# Side-chain changes in a minibinder against a Sphingomonas TonB C-terminal domain-containing protein

Target sequence: MQAAEAATLVLRQVRPCVQQVVNPGPGAERIRVTLRLHYNRDGMLAATPVILGHSGVDAGNAAYVARLNDQLTTVFRNRPLRDMPPALYGAPGGWSDFTLRFRLPG

Starting binder sequence: QARVLDLDDPALDYPMIREFVEKYGDRYSEEEVERLFEKFLREQYGDPPGYSRSRRKRLARMRRRFRRMLREYKRRRRAQ

The target is a TonB C-terminal domain-containing protein from Sphingomonas, and the binder is an 80-residue miniprotein. One side of the site is a helical stretch of the target bearing nonpolar Ala7, Val10, Leu11 and Val18, polar Thr8 and Gln19, and positively charged Arg12 and Arg15. The other is a strand running from Asp97 to Phe102, flanked by loops, where Arg32, Arg101 and Arg103 add further positive charge. The starting binder pairs a short strand of its own with this target strand, while its helices meet the helical stretch.

All structures and binding outcomes described here are computer predictions, not measurements. Each trial alters the baseline, meaning the best design so far, and is judged against it.

Trial 1. The change is alanine 2 to proline, in a binder loop where the alanine only grazes target Asp97, Phe98 and Thr99. Following this change, the binder is predicted to bind about as tightly as the baseline, which stays in place. Pro2 rests against target Arg36, and binder Leu7 trades its contact with target Leu11 for one with Arg15. Position 2 seems too peripheral for these shifts to matter.

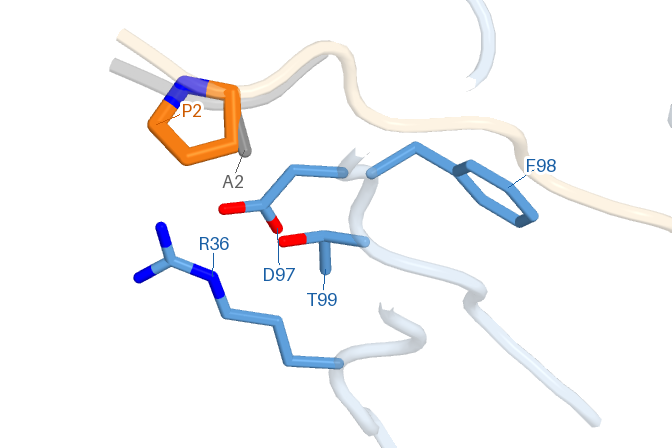
Alanine 2 to proline near target Arg36, Asp97, Phe98 and Thr99, with the old side chain in gray, the new one in orange and target residues in blue. Each close-up shows one of several predicted models, with close polar atoms joined by dashes; some don't hold up in repeat predictions, and the text doesn't count them.

Trial 2. The changes are arginine 3 to tyrosine, leucine 7 to glutamate and glutamate 19 to arginine. Binder Arg3 lies against target Ala3 and Gly93 and pairs its backbone with Thr99. Binder Leu7 sits among target Leu11, Val18, Leu100 and Phe102, and Glu19, in the binder's first helix, just reaches target Thr8. The variant's predicted grip is far looser than before, and it is set aside. No reliable bound arrangement emerges. A charge in the nonpolar pocket around Leu7 is a plausible cause, although the three effects cannot be separated.

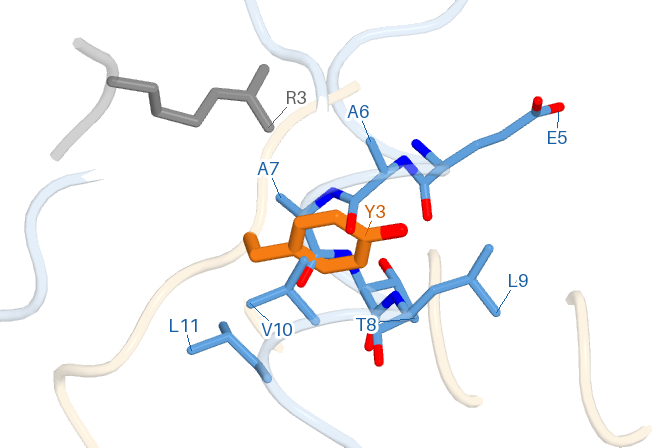
Arginine 3 to tyrosine beside target Glu5 through Leu11, with the variant laid onto the earlier design's pose.

Trial 3. This trial combines leucine 7 to phenylalanine with glutamate 19 to phenylalanine, replacing the binder residue in the pocket at target Leu100 and Phe102 and the one skimming target Thr8. One would expect this variant to bind far more weakly than the baseline, and neither change is kept. Its placement on the target is too uncertain to assign contacts. Phenylalanine is nonpolar like leucine, but its rigid ring may be too bulky for the pocket; the change at position 19 could also be responsible.

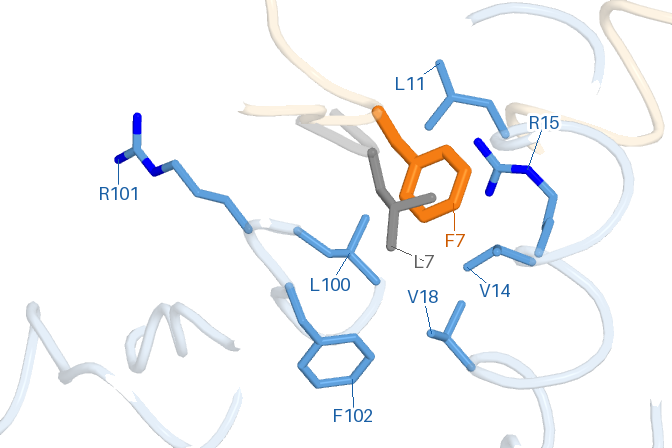
Leucine 7 to phenylalanine among target Leu11, Val14, Val18, Leu100 and Phe102.

Trial 4. The changes are glutamine 1 to serine and arginine 3 to leucine, in the binder's opening loop. Gln1 has no lasting contact, while Arg3 touches target Gly93 and hydrogen-bonds to the backbone of Ala3. With both changes, the binder is predicted to bind more tightly, and it becomes the baseline. Ser1 meets target Pro92 and forms a backbone hydrogen bond with Gly93. Leu3 keeps the pairing with target Thr99 and nestles against Ala7, Gly93 and Phe98. Leucine probably suits this nonpolar patch better than arginine, though anchoring the chain's end may matter as well.

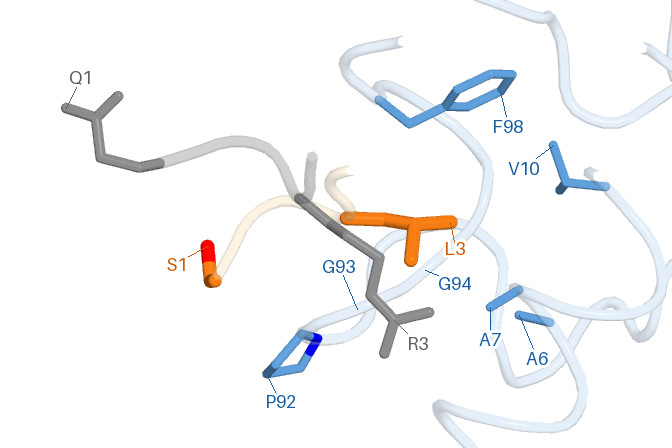
Arginine 3 to leucine and glutamine 1 to serine near target Ala7, Pro92, Gly93 and Phe98.

Trial 5. The change is glutamate 19 to tyrosine, where the binder's first helix lightly brushes target Thr8 and Arg12. The variant's modelled grip is looser than before, so the glutamate stays. Tyr19 lies against target Glu5, Thr8 and Leu9, but binder Leu12 loses target Ala7 and binder Ser52 loses target Gly106. Accommodating the ring may shift the binder enough to outweigh the local gain.

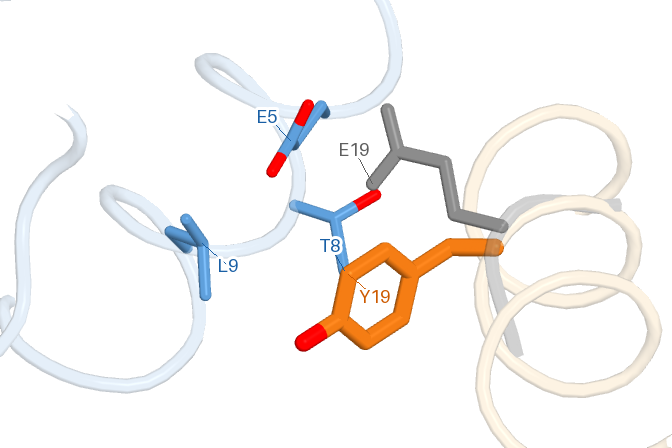
Glutamate 19 to tyrosine near target Glu5, Thr8 and Leu9, with the old binder laid onto the new pose.

Trial 6. The changes are methionine 16 to isoleucine, glutamate 19 to arginine and serine 52 to alanine. In the binder's first helix, Met16 rests on target Thr8 and Glu19 skims Thr8 and Arg12; its loop residue Ser52 hydrogen-bonds to the backbone of target Gly106. One would expect far weaker binding than with the baseline, which is retained. The variant has no dependable docked structure. Arg19 may be repelled by target Arg12, and alanine cannot make the serine's side-chain hydrogen bond, but no single cause is isolated.

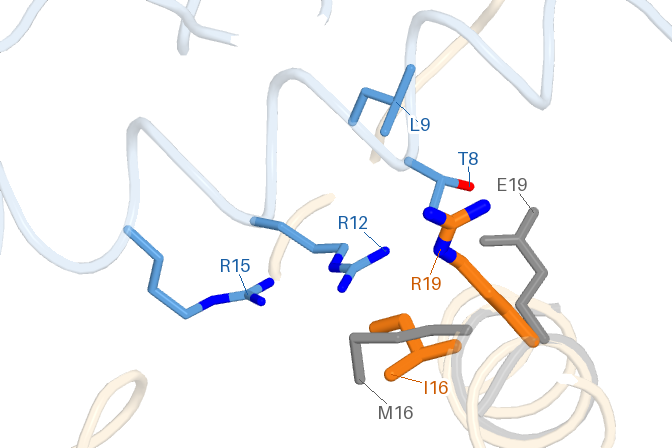
Glutamate 19 to arginine and methionine 16 to isoleucine near target Thr8, Leu9, Arg12 and Arg15, with the variant laid onto the earlier design's pose.

Trial 7. This trial brings together leucine 5 to isoleucine, proline 15 to alanine and tyrosine 45 to phenylalanine. Leu5, in the binder's strand, touches target Ala7, Val10, Leu11 and Phe98. Pro15, in its first helix, has no stable contact, and Tyr45, in its second, hydrogen-bonds to target Arg15. Following these changes, the binder is predicted to bind more tightly, and all three are carried forward. Ile5 contacts target Ala7, Val10, Leu11 and Leu100, Ala15 grazes target Thr8, and Phe45 still lies against target Arg15. Binder Asp13 gains a salt bridge to that arginine, while binder Glu19 and Arg55 gain hydrogen bonds to target Thr8 and Gln19, respectively. Isoleucine favors strands and alanine favors helices, so the set may steady the binder's shape.

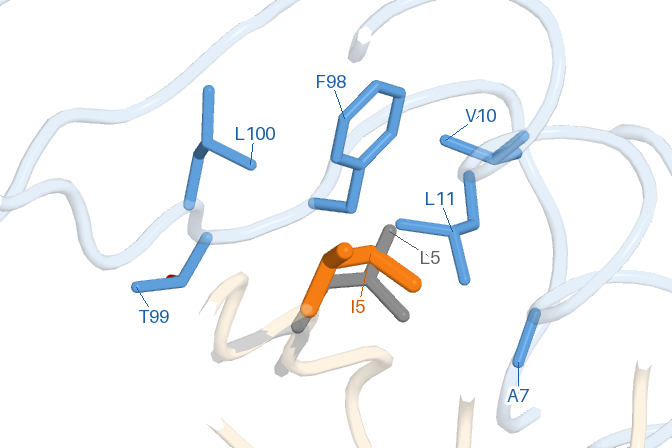
Leucine 5 to isoleucine among target Ala7, Val10, Leu11, Phe98 and Leu100.

Trial 8. The change is arginine 58 to glutamine, in the binder's third helix, where the arginine sits close to target Arg15. The variant's computed grip is tighter than before, making it the new baseline. Gln58 makes only glancing contact with target Arg15, so the benefit probably comes from removing repulsion between two positive charges.

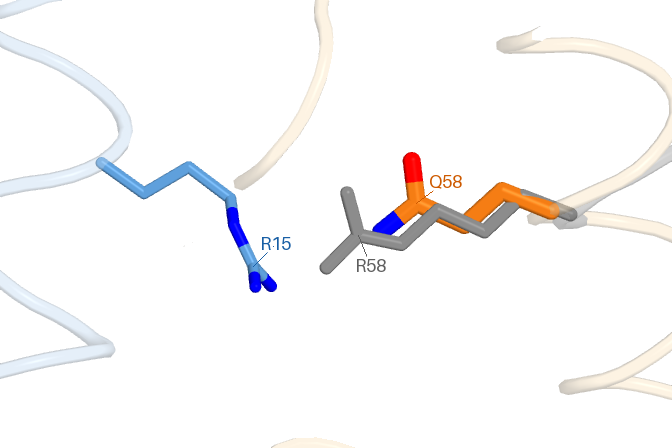
Arginine 58 to glutamine beside target Arg15.

Trial 9. The changes are aspartate 8 to proline, aspartate 13 to serine and glutamine 58 to aspartate. Binder Asp8, in the loop after the strand, forms salt bridges with target Arg32 and Arg103. Binder Asp13 forms one with target Arg15, which Gln58 only brushes. One would expect this variant to bind far more weakly, and the baseline stands. No trustworthy complex is obtained. Losing the carboxylates at positions 8 and 13 is a likely cause, and proline may also distort the loop.

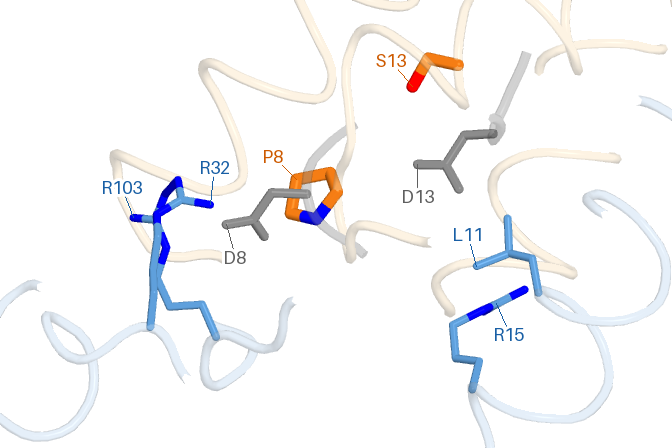
Aspartate 8 to proline and aspartate 13 to serine with target Leu11, Arg15, Arg32 and Arg103.

Trial 10. This trial pairs glutamate 19 to tyrosine with arginine 78 to alanine. Binder Glu19 now hydrogen-bonds to target Thr8, whereas Arg78, in the third helix, has no persistent contact. After these changes, the binder is predicted to bind far less tightly, and both are dropped. Tyr19 touches target Thr8 and Leu9 without that hydrogen bond, and Ala78 remains unengaged. Binder Ser54 and Arg55 lose their hydrogen bonds to target Gly106 and Gln19. These losses may explain the decline, though an indirect effect of Ala78 is possible.

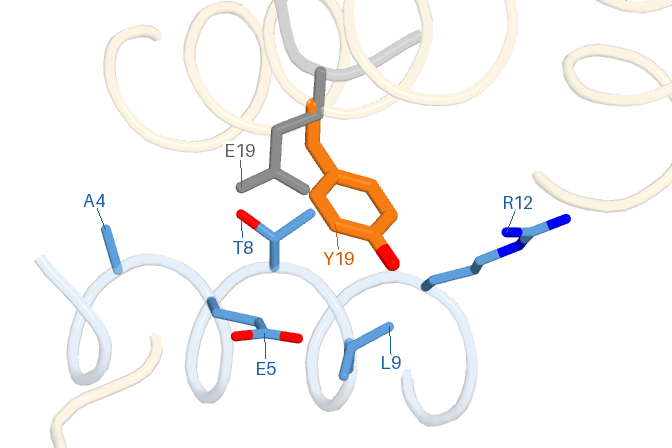
Glutamate 19 to tyrosine near target Glu5, Thr8, Leu9 and Arg12.

Trial 11. The changes are aspartate 8 to glutamate and methionine 69 to leucine. Binder Asp8 bridges target Arg32 and Arg103, and Met69, in the third helix, has no regular partner on the target. The variant's predicted grip is about the same as before, so the baseline is unchanged. Glu8 keeps both salt bridges and leans on target Arg103, while Leu69 gains no contact. The negative charge appears to matter more here than side-chain length.

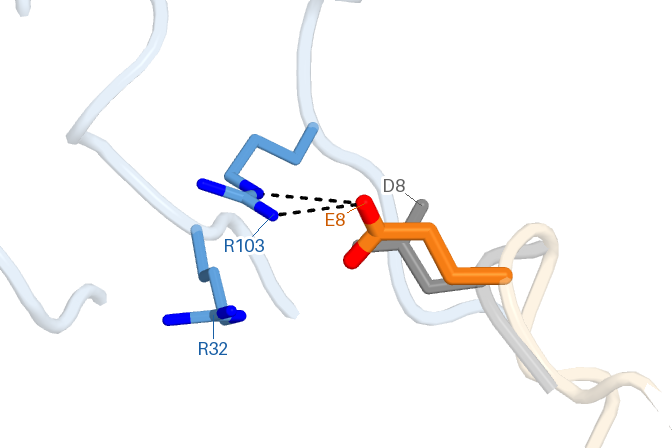
Aspartate 8 to glutamate with target Arg32 and Arg103.

Trial 12. The change is arginine 55 to glutamate, in the binder's third helix, where the arginine hydrogen-bonds to target Gln19 and rests on Pro105. One would expect the variant to bind about as tightly as the baseline, and it is not adopted. Glu55 keeps the proline contact but loses the hydrogen bond, while binder Arg53 and Ser54 gain backbone hydrogen bonds with target Gly106. The gains and the loss may roughly cancel.

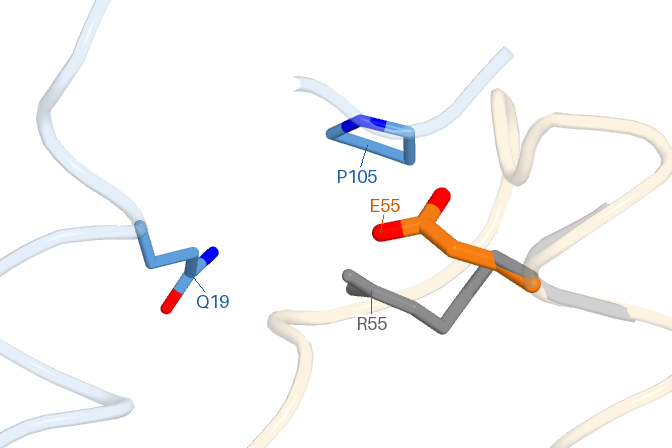
Arginine 55 to glutamate near target Gln19 and Pro105.

Trial 13. This trial combines phenylalanine 40 to leucine with arginine 55 to glutamate. Phe40, in the binder's second helix, lies against target Arg12, and binder Arg55 contacts target Gln19 and Pro105. Following both changes, the binder is predicted to bind more tightly, and it becomes the baseline. Leu40 still touches target Arg12 and Glu55 touches target Pro105, while binder Glu43 gains a salt bridge to Arg12. Since Glu55 alone makes little difference, Leu40 appears decisive, at least in its company. The smaller side chain may leave room for the salt bridge.

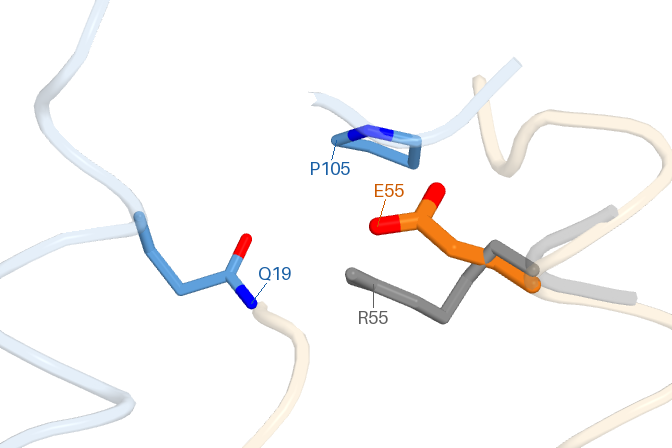
Arginine 55 to glutamate beside target Gln19 and Pro105.

Trial 14. The changes are aspartate 8 to glycine and glutamate 19 to tyrosine. Binder Asp8 pairs with target Arg32 and Arg103, and binder Glu19 hydrogen-bonds to target Thr8. The variant's modelled grip is far looser than before, and it is discarded. Gly8 scarcely reaches target Arg103, and Tyr19 lies on target Glu5 and Thr8. Binder Asp6 gains a salt bridge to target Arg101, which apparently cannot make up for the polar contacts lost at the two changed positions.

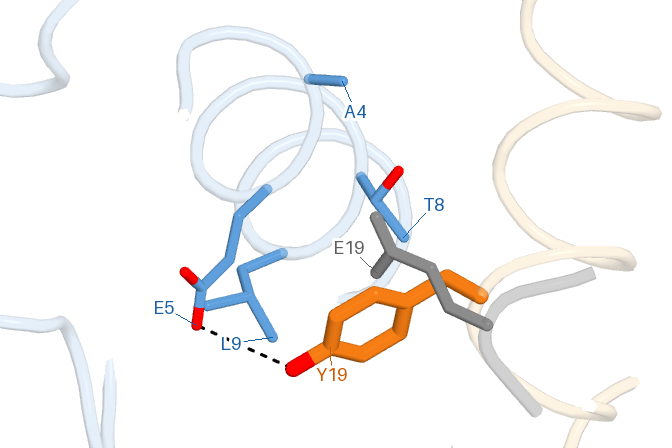
Glutamate 19 to tyrosine near target Ala4, Glu5, Thr8 and Leu9.

Trial 15. The changes are aspartate 8 to glutamate, glutamate 19 to tyrosine and arginine 65 to alanine. Binder Asp8 again engages target Arg32 and Arg103, and Glu19 engages target Thr8; Arg65, in the third helix, has no lasting contact. One would expect binding about as tight as with the baseline, which is kept. Glu8 preserves both salt bridges, and Ala65 stays unengaged. Tyr19 spreads over target Met1, Glu5, Thr8 and Leu9 and hydrogen-bonds to Glu5. The contrast with trial 14 suggests that the acid at position 8 is important.

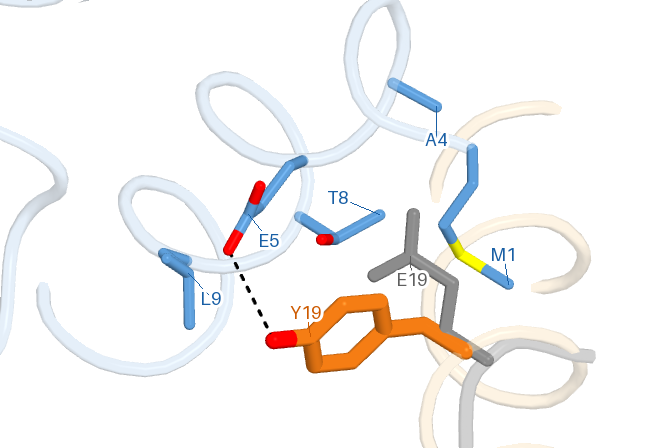
Glutamate 19 to tyrosine near target Met1, Glu5, Thr8 and Leu9.

Trial 16. This trial joins alanine 2 to proline, aspartate 8 to glutamate and glutamate 19 to tyrosine. Binder Ala2 now has no stable contact, while Asp8 and Glu19 hold the same target arginines and threonine. With these changes, the binder is predicted to bind about as tightly as the baseline, and none is adopted. Pro2 adds no contact, Glu8 retains the salt bridges, and Tyr19 touches target Glu5 and Leu9. Tyrosine is again tolerated alongside Glu8, though the contacts do not show why.

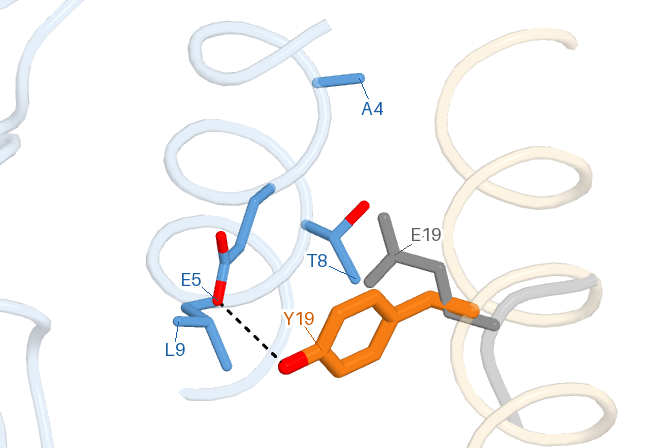
Glutamate 19 to tyrosine beside target Ala4, Glu5, Thr8 and Leu9.

The best design overall is that of trial 13, which carries Ser1, Leu3, Ile5, Ala15, Leu40, Phe45, Glu55 and Gln58. Its interface is modelled with confidence, and it is predicted to bind far more tightly than the starting binder.

Final binder sequence: SALVIDLDDPALDYAMIREFVEKYGDRYSEEEVERLFEKLLREQFGDPPGYSRSERKQLARMRRRFRRMLREYKRRRRAQ

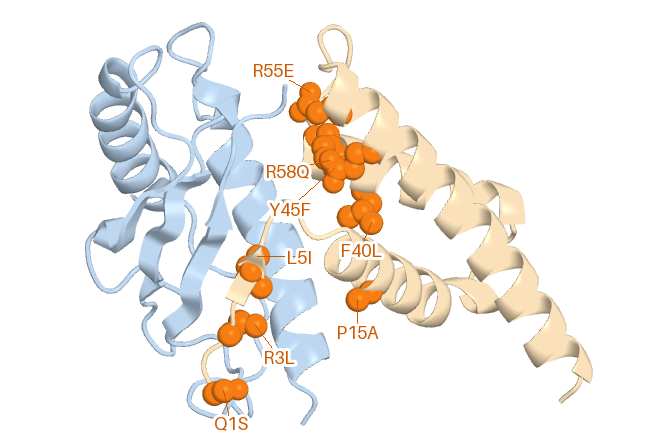
The whole final complex, with the target in pale blue, the binder in pale orange and side chains that differ from the start as orange spheres.

The predictions favor a binder that pairs its backbone with target Thr99 and Arg101 and places aliphatic side chains at positions 3, 5 and 7. Leucine, isoleucine and leucine there cover the nonpolar surface formed by target Ala7, Val10, Leu11, Val18, Phe98, Leu100 and Phe102. Around this core, they favor acids facing the target's arginines: binder Asp6 toward Arg32, aspartate or glutamate at position 8 toward Arg32 and Arg103, Asp13 toward Arg15, and Glu43 toward Arg12. Binder Met16, Leu40 and Phe45 add nonpolar contact along the target's helical stretch, where binder Glu19 and Gln44 supply hydrogen bonds.

The predictions disfavor a positive charge near target Arg15, and tyrosine at binder position 19 appears only in variants that at best match the baseline. Stripping the acids from positions 8 and 13, placing a charged or aromatic residue at position 7, and placing arginine at position 19 also seem best avoided, although each is tested only alongside other changes.